Side-chain swaps in a minibinder against a head-tail connector protein

The target is a head-tail connector protein from Sphingomonas.

Target sequence: MTELVALSDIKNDLGLDPGATDQDARIKRLIKAARRSVEKRIGYSVVGDEPTIPVDDIDVVRQAICLIVATWFALPEGVSVDGRAGSAELPLGVSWLLDPVAKWAED

Starting binder sequence: SYKYLFKFFEKNADKFDSKNLKKLLKEVKDLIDSGLIKQGEEILQTLYIIYQAKENGKGDFNLEKIVKMALILVEAIKKKNQ

In silico complex, binder last:
């Protein structure tokens, strides 16, 4: 399953050398966690064979995932998003911004 | 709170791509003026967190790209709320 946001694009956003791989595993986990958190927030799937997100909203969600990953990467290293810690919330900066693209917000 | 962040970014605009940052600040002000205050605050807080992380040596965050991402997001949200 291919994520909406590529690892290489995130590394560019974070200013990491493309050849430096020491953060790759962490960033991949952040991308997955951000995508899953966004899907839960908006009520649509964005990856897989038949994503349910409206086509016009894909770019907005892509940018939101990028910002979430950047924000989590910027936070103190004690914040865990690997699912085992269980309490990684959407960062302040994007949680309210997703409401206009959320399925339930129209109700 | 968001007034402090506006002052902060206006004062420190030269540490960013000042053209896109000025545009972003205008778009965020429009969001807030239209009643989407929390959304505007979240954008400014996100930028502040990332800027502080860059200043503290956590990474060489590409602030120009991050401002452009935020701008795309804000413009899309404004379009859906017209």
């Amino acid at each position: 399953m291919t994520e909406l946001v590529a690892l290489s694009d995130i590394k560019n956003d974070l200013g990491l050398d493309p050849g430096a791989t020491d953060q790759d595993a962490r960033i991949k986990r952040l991308i997955k966690a951000a995508r899953r958190s966004v899907e839960k927030r908006i009520g649509y799937s964005v990856v897989g064979d038949e994503p349910t997100i409206p086509v016009d909203d894909i770019d907005v969600v892509r940018q939101a995932i990028c910002l979430i990953v950047a924000t989590w990467f910027a936070l103190p290293e004690g914040v865990s998003v690997d699912g085992r810690a269980g309490s990684a919330e959407l960062p302040l900066g994007v949680s309210w911004l997703l409401d206009p693209v959320a399925k339930w917000a129209e109700d | 709170s968001y007034k402090y962040l506006f002052k902060f970014f206006e004062k420190n605009a030269d540490k960013f791509d000042s053209k896109n940052l000025k545009k972003l600040l205008k778009e965020v002000k429009d969001l807030i003026d239209s009643g989407l205050i929390k959304q505007g605050e979240e954008i400014l807080q996100t930028l502040y967190i990332i800027y502080q992380a860059k200043e503290n040596g956590k990474g060489d965050f590409n602030l120009e790209k991050i401002v452009k991402m935020a701008l795309i997001l804000v413009e899309a949200i404004k379009k859906k709320n017209q």

Every structure and outcome here is a computed prediction, with no binding measurement behind it.

Round 1 applies p.Glu42His to the starting design, the first template. In binder helix 3, Glu42 lies against target Gly93, Val94 and Trp96 and hydrogen-bonds to the backbone of Ser95, Trp96 and Leu97. The variant ranks far worse. His42 reaches only target Leu92 and Gly93, bonding to the Leu92 backbone, and binder Ile49 loses target Thr71. A carboxylate can accept hydrogen bonds from several backbone NH groups at once, which the histidine ring probably cannot imitate.

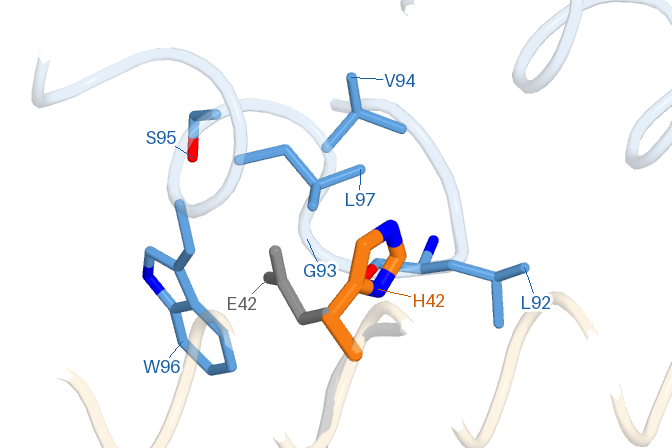
The p.Glu42His swap beside target Leu92 to Leu97, with the old side chain gray, the new one orange and target residues blue. In every panel, a dashed line is a polar contact in that particular model; the discussion ignores those that don't recur across predictions.

Round 2 tries p.Lys58Glu in a binder loop, where the lysine touches target Ala74 and hydrogen-bonds to the backbone of Leu75. This design ranks worse. Glu58 finds no lasting partner, and binder Glu42 loses its bond to target Ser95. Lysine can donate a hydrogen bond to a backbone carbonyl and glutamate cannot, which may explain the setback.

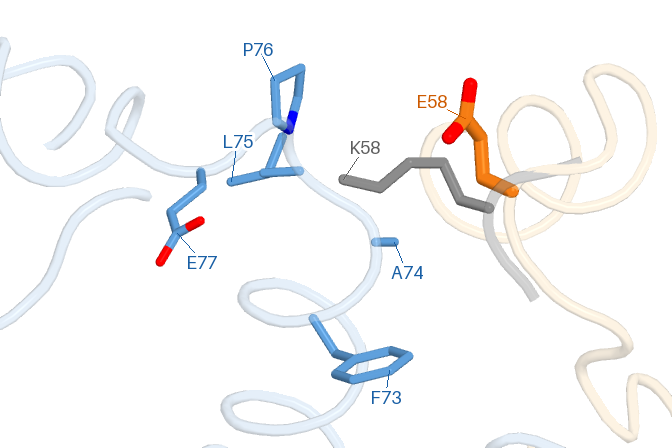
The p.Lys58Glu swap with target Phe73 to Glu77.

In round 3, p.Leu73Lys changes a leucine of binder helix 4 that rests on target Val60 and Leu97. It ranks far worse than the template. No reliable binding arrangement emerges, plausibly because burying a charge among nonpolar side chains is costly.

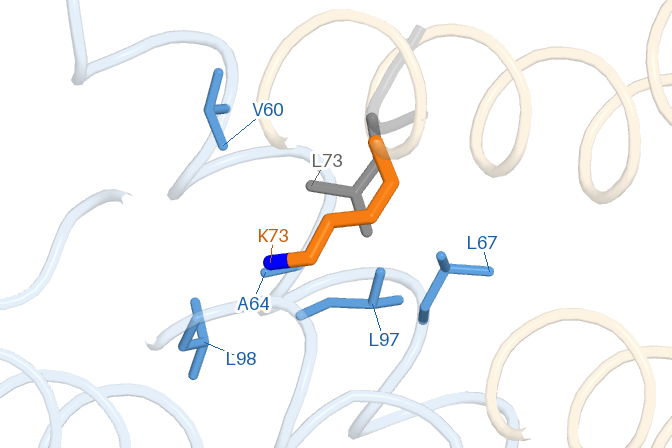
The p.Leu73Lys variant laid onto the template's pose, near target Val60, Ala64 and Leu97.

Round 4, p.Glu42Arg, returns to the glutamate that bonds to the target backbone from Ser95 to Leu97. The result ranks far worse, and the complex cannot be modelled with confidence. Arginine is longer, positive and a hydrogen-bond donor, so it seems poorly matched to a loop presenting donors of its own.

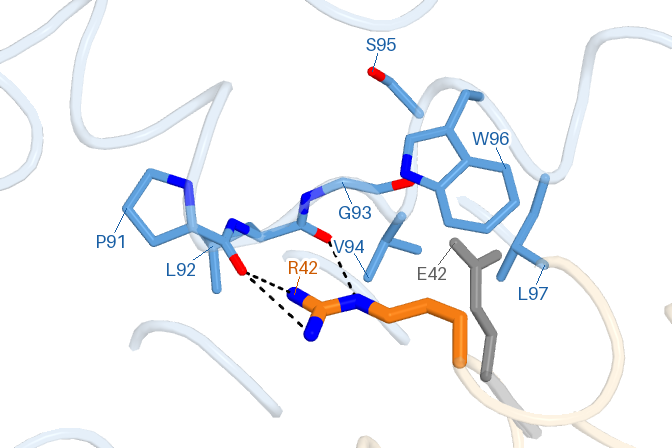
The p.Glu42Arg swap alongside target Pro91 to Leu97.

Round 5 makes p.Ala76Gly in binder helix 4, removing a methyl group that contacts target Val60. The design ranks better and becomes the template. Gly76 only grazes Val60, while binder Leu73 gains target Ala64 and binder Glu42 loses its bond to target Ser95. Glycine usually costs helix stability, but here the smaller residue may let the helix settle closer to the target.

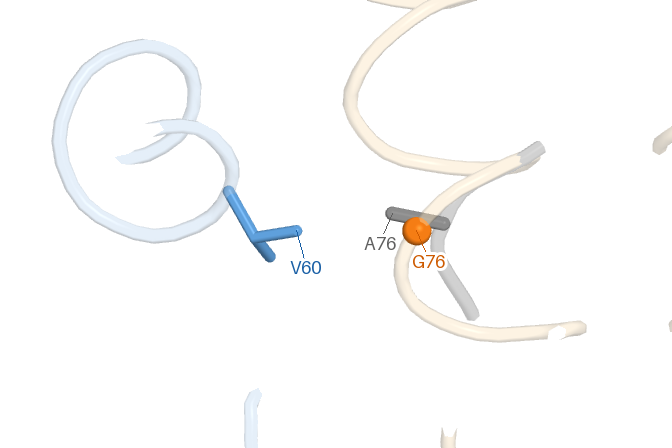
The p.Ala76Gly swap opposite target Val60.

Round 6 tests p.Leu73Glu, with the leucine now touching target Val60, Ala64 and Leu97. The swap ranks far worse and leaves the binder's placement uncertain. Since both charges fare badly here, the likely problem is the loss of a hydrophobic side chain from a hydrophobic patch.

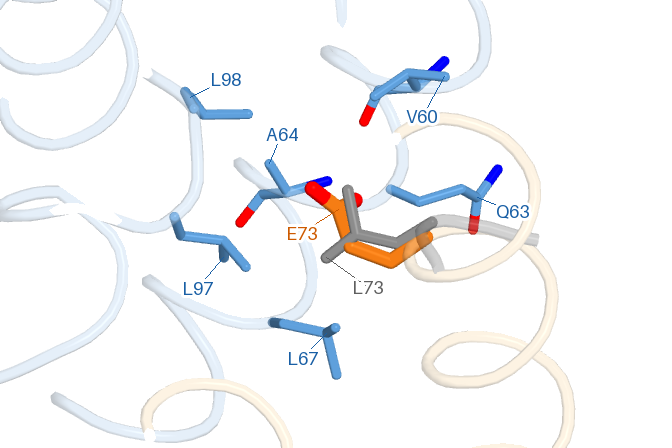
The p.Leu73Glu variant superimposed on the template's pose, among target Val60, Ala64, Leu67 and Leu97.

With p.Leu73Asn, round 7 offers a neutral amide to the same target residues, Val60, Ala64 and Leu97. It too ranks far worse, with no dependable structure of the complex. Avoiding charge is apparently not enough: the site seems to need nonpolar bulk.

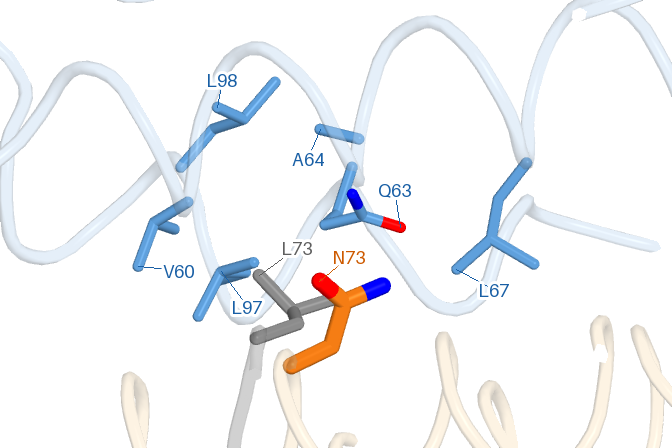
The p.Leu73Asn swap near target Val60, Ala64 and Leu97.

Round 8 introduces p.Ala53Met in binder helix 3, where the alanine meets target Ala74. The variant ranks far worse. Met53 still touches Ala74, but binder Ile49 loses target Thr71, binder Met69 loses target Gln63, and the backbone hydrogen bond between binder Asn62 and target Asp13 disappears. Such scattered losses suggest that the larger side chain wedges the surfaces apart.

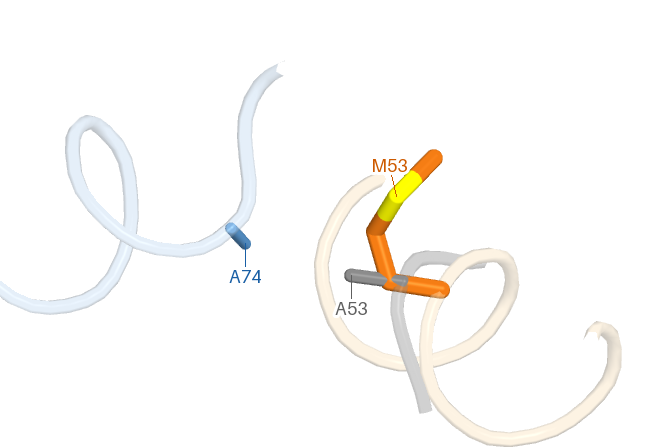
The p.Ala53Met swap facing target Ala74.

In round 9, p.Thr46Ile alters a residue of binder helix 3 that sits against target Leu67. It ranks better, so Ile46 joins Gly76 in the template. The Leu67 contact persists, binder Glu42 now leans on target Ser95, and binder Glu42 and Ile77 both lose packing against target Leu97. Isoleucine keeps threonine's branched shape without the hydroxyl, which probably suits a leucine neighbour.

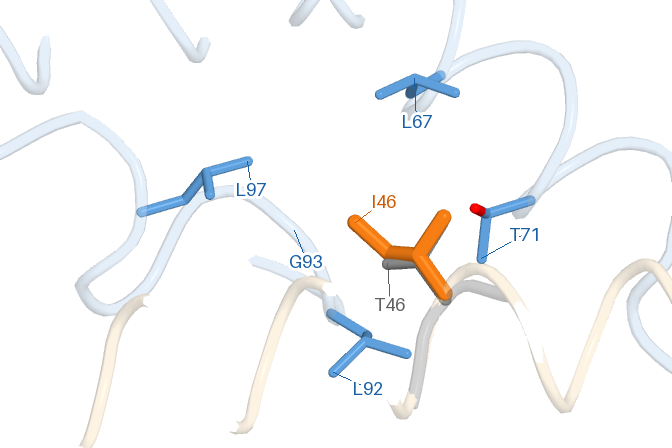
The p.Thr46Ile swap with target Leu67, Thr71, Leu92 and Leu97.

Round 10 tries p.Ala70Leu in binder helix 4, at an alanine that scarcely reaches target Leu67. This one ranks worse. Leu70 makes fuller contact with Leu67, and binder Glu42 gains contacts along the target loop, but binder Asn62 loses target Asp13, backbone bond included, and binder Gln39 loses target Pro100. Filling one space may shift the binder at the expense of other sites.

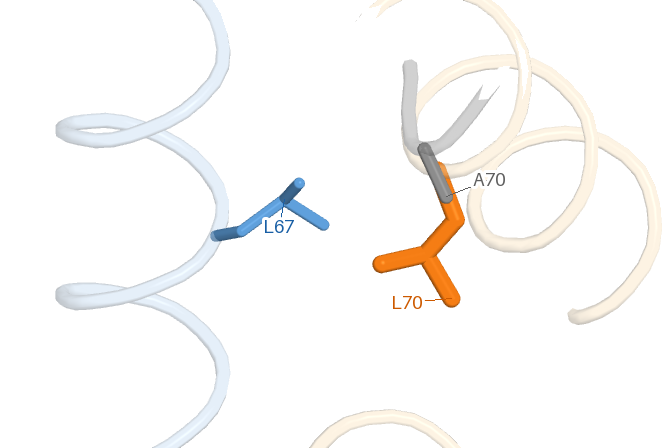
The p.Ala70Leu swap next to target Leu67.

Round 11 makes p.Met69Arg in binder helix 4, where methionine lies across target Asp13, Gln63, Cys66 and Leu67. The variant ranks better and is carried forward as the template. Arg69 keeps those partners and adds a salt bridge to Asp13 and a hydrogen bond to Gln63, although binder Ile46 loses target Leu67. Its long stem likely stands in for methionine while its charged tip serves the polar neighbours.

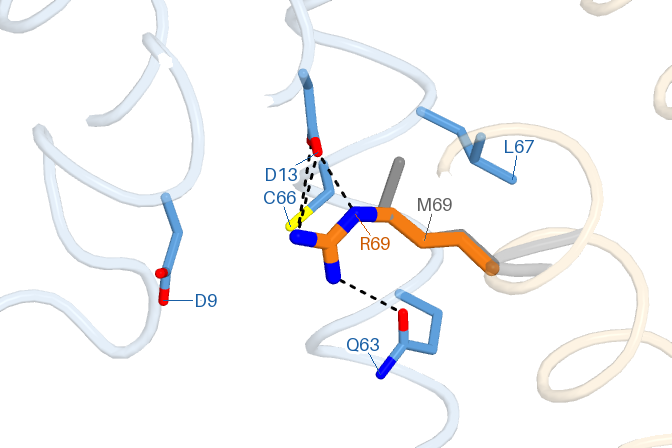
The p.Met69Arg swap among target Asp13, Gln63, Cys66 and Leu67.

Round 12, p.Ala70Thr, revisits the binder alanine at the fringe of target Leu67. It ranks about the same, and the template keeps alanine. Thr70 contacts Leu67, but binder Arg69 gives up that same residue and binder Leu73 loses target Ala64, so gain and loss may cancel.

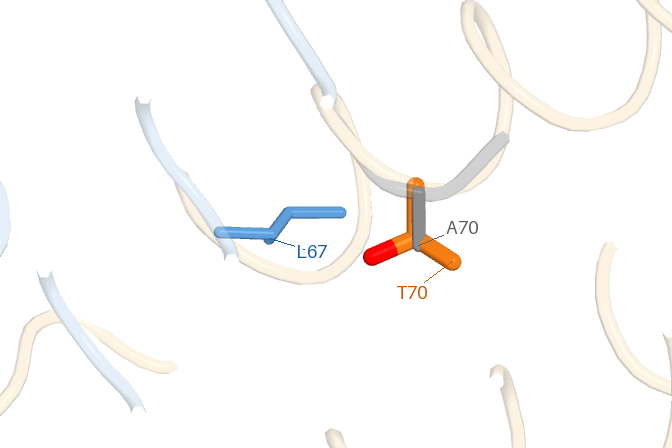
The p.Ala70Thr swap beside target Leu67.

In round 13, p.Asp30Glu lengthens an acid in binder helix 2 that has no persistent contact with the target. The ranking is essentially unchanged, and the swap is left behind. Glu30 also stays clear of the target, and retaining the charge away from the interface presumably alters little.

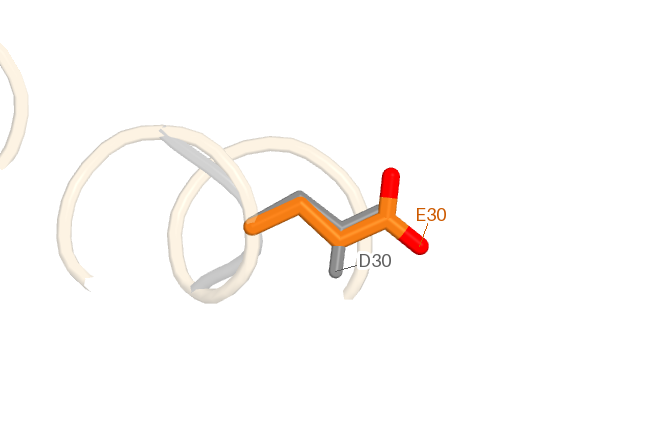
The p.Asp30Glu swap, with no target residue near enough to be drawn.

Round 14 tests p.Arg69Gln, replacing the arginine that pairs with target Asp13, bonds to Gln63 and touches Cys66 and Leu67. The design ranks about level with the template, which retains Arg69. Gln69 hydrogen-bonds to target Asp13 and rests on Gln63 and Cys66. A polar link to Asp13 may therefore matter more than the positive charge itself.

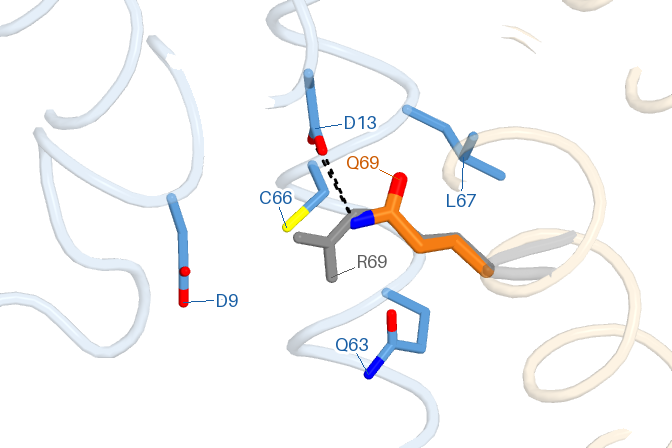
The p.Arg69Gln swap with target Asp13, Gln63, Cys66 and Leu67.

Round 15 applies p.Glu42Met to the glutamate that touches target Gly93 and bonds to the backbone of Ser95, Trp96 and Leu97. It ranks about the same and is not adopted. Met42 forms no hydrogen bonds but lies against target Leu92, Gly93, Trp96 and Leu97. Binder Ile46 regains target Leu67, while binder Gln39 and Leu73 lose target Pro100 and Val60, respectively. A flexible nonpolar chain seems able to replace the bonds with packing, as histidine and arginine do not.

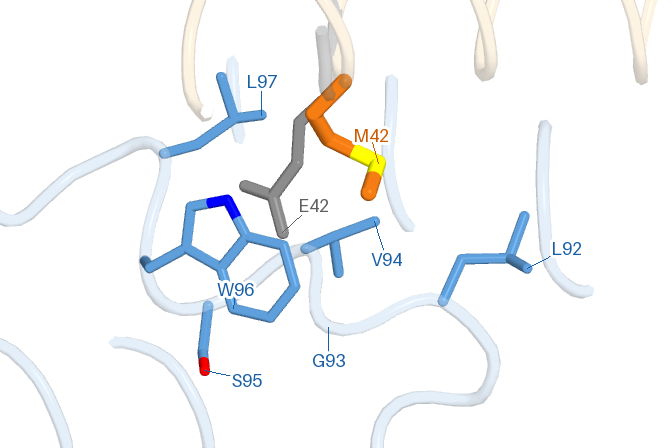
The p.Glu42Met swap along target Leu92 to Leu97.

In round 16, p.Lys38Met changes a lysine of binder helix 3 that leans on target Trp96. The variant ranks much like the template, so lysine stays. Met38 holds the same contact, and binder Ile46 recovers target Leu67. The tryptophan ring probably uses the hydrocarbon portion that both side chains offer.

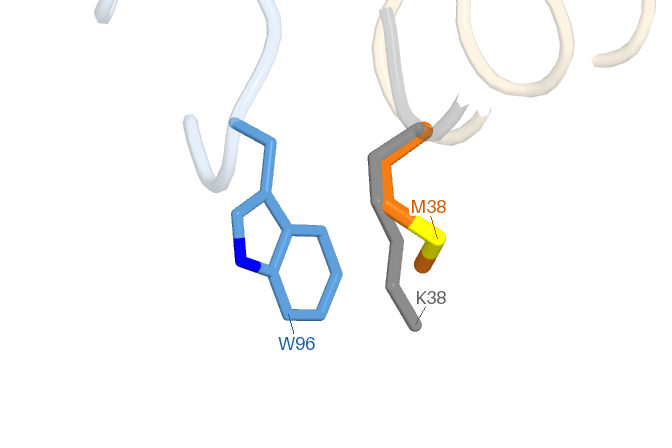
The p.Lys38Met swap against target Trp96.

Round 17 makes p.Gln39Met in binder helix 3, where glutamine bonds to the backbone of target Trp96 and touches Trp96, Leu97 and Pro100. The ranking hardly moves, and the template stands. Met39 keeps only Leu97 and Pro100, and binder Leu73 loses target Ala64. New contacts from binder Ile46, Ile50 and Ile77 to target Leu97, Thr71 and Val60, respectively, may compensate.

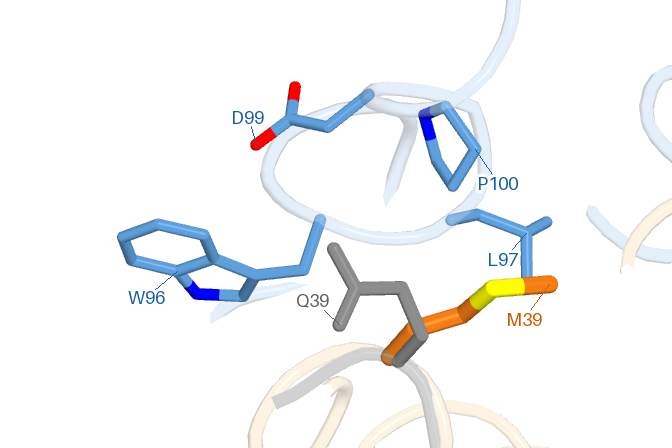
The p.Gln39Met swap near target Trp96, Leu97, Asp99 and Pro100.

Round 18 tries p.Phe61Leu in a binder loop, where the ring spans target Leu14, Phe73 and Ala74. It ranks roughly equal to the template and is not kept. Leu61 touches only Leu14, binder Lys65 loses a hydrogen bond to target Asn12, and binder Ile46 gains target Val94. The contacts do not clearly explain why these losses cost so little.

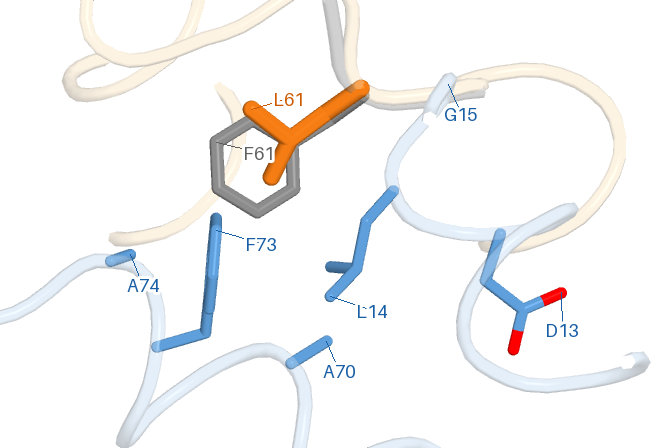
The p.Phe61Leu swap with target Leu14, Phe73 and Ala74.

The best design overall carries p.Thr46Ile/p.Met69Arg/p.Ala76Gly. It ranks far better than the start, and its interface is predicted with confidence.

Final binder sequence: SYKYLFKFFEKNADKFDSKNLKKLLKEVKDLIDSGLIKQGEEILQILYIIYQAKENGKGDFNLEKIVKRALILVEGIKKKNQ

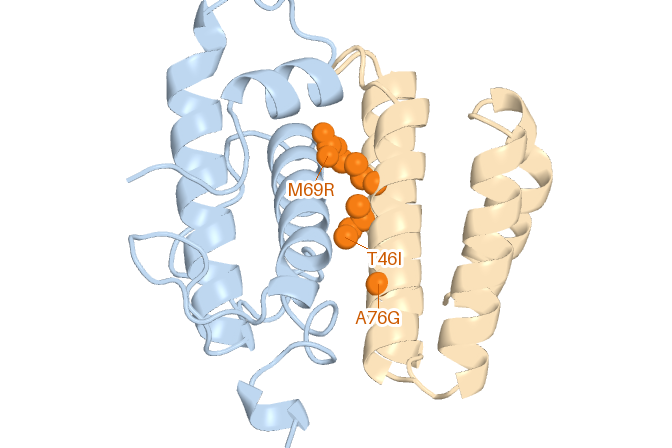
The whole final complex, with the target pale blue, the binder pale orange and the side chains that differ from the start as orange spheres.

Against this target, the predictions favor a binder whose helices 3 and 4 combine close nonpolar packing with well-placed polar groups. Binder position 73 calls for a hydrophobic side chain such as leucine against target Val60, Ala64 and Leu97. At binder position 42, glutamate suits the backbone of the target's Ser95 to Leu97 loop, with methionine a comparable alternative. Binder position 69 does best with a long, polar-tipped residue, arginine or glutamine, reaching target Asp13. Isoleucine is preferred to threonine at binder position 46, and lysine to glutamate at 58, although neither holds a steady target contact in the final model.

Where the surfaces come close, the predictions favor small binder residues: glycine at 76, alanine at 53, and alanine or threonine at 70. Binder positions 38 and 39 tolerate methionine, and 61 tolerates leucine. The binder changes to avoid are charged or polar residues at 73, histidine or arginine at 42, charge reversal at 58, and bulky side chains at 53 or 70.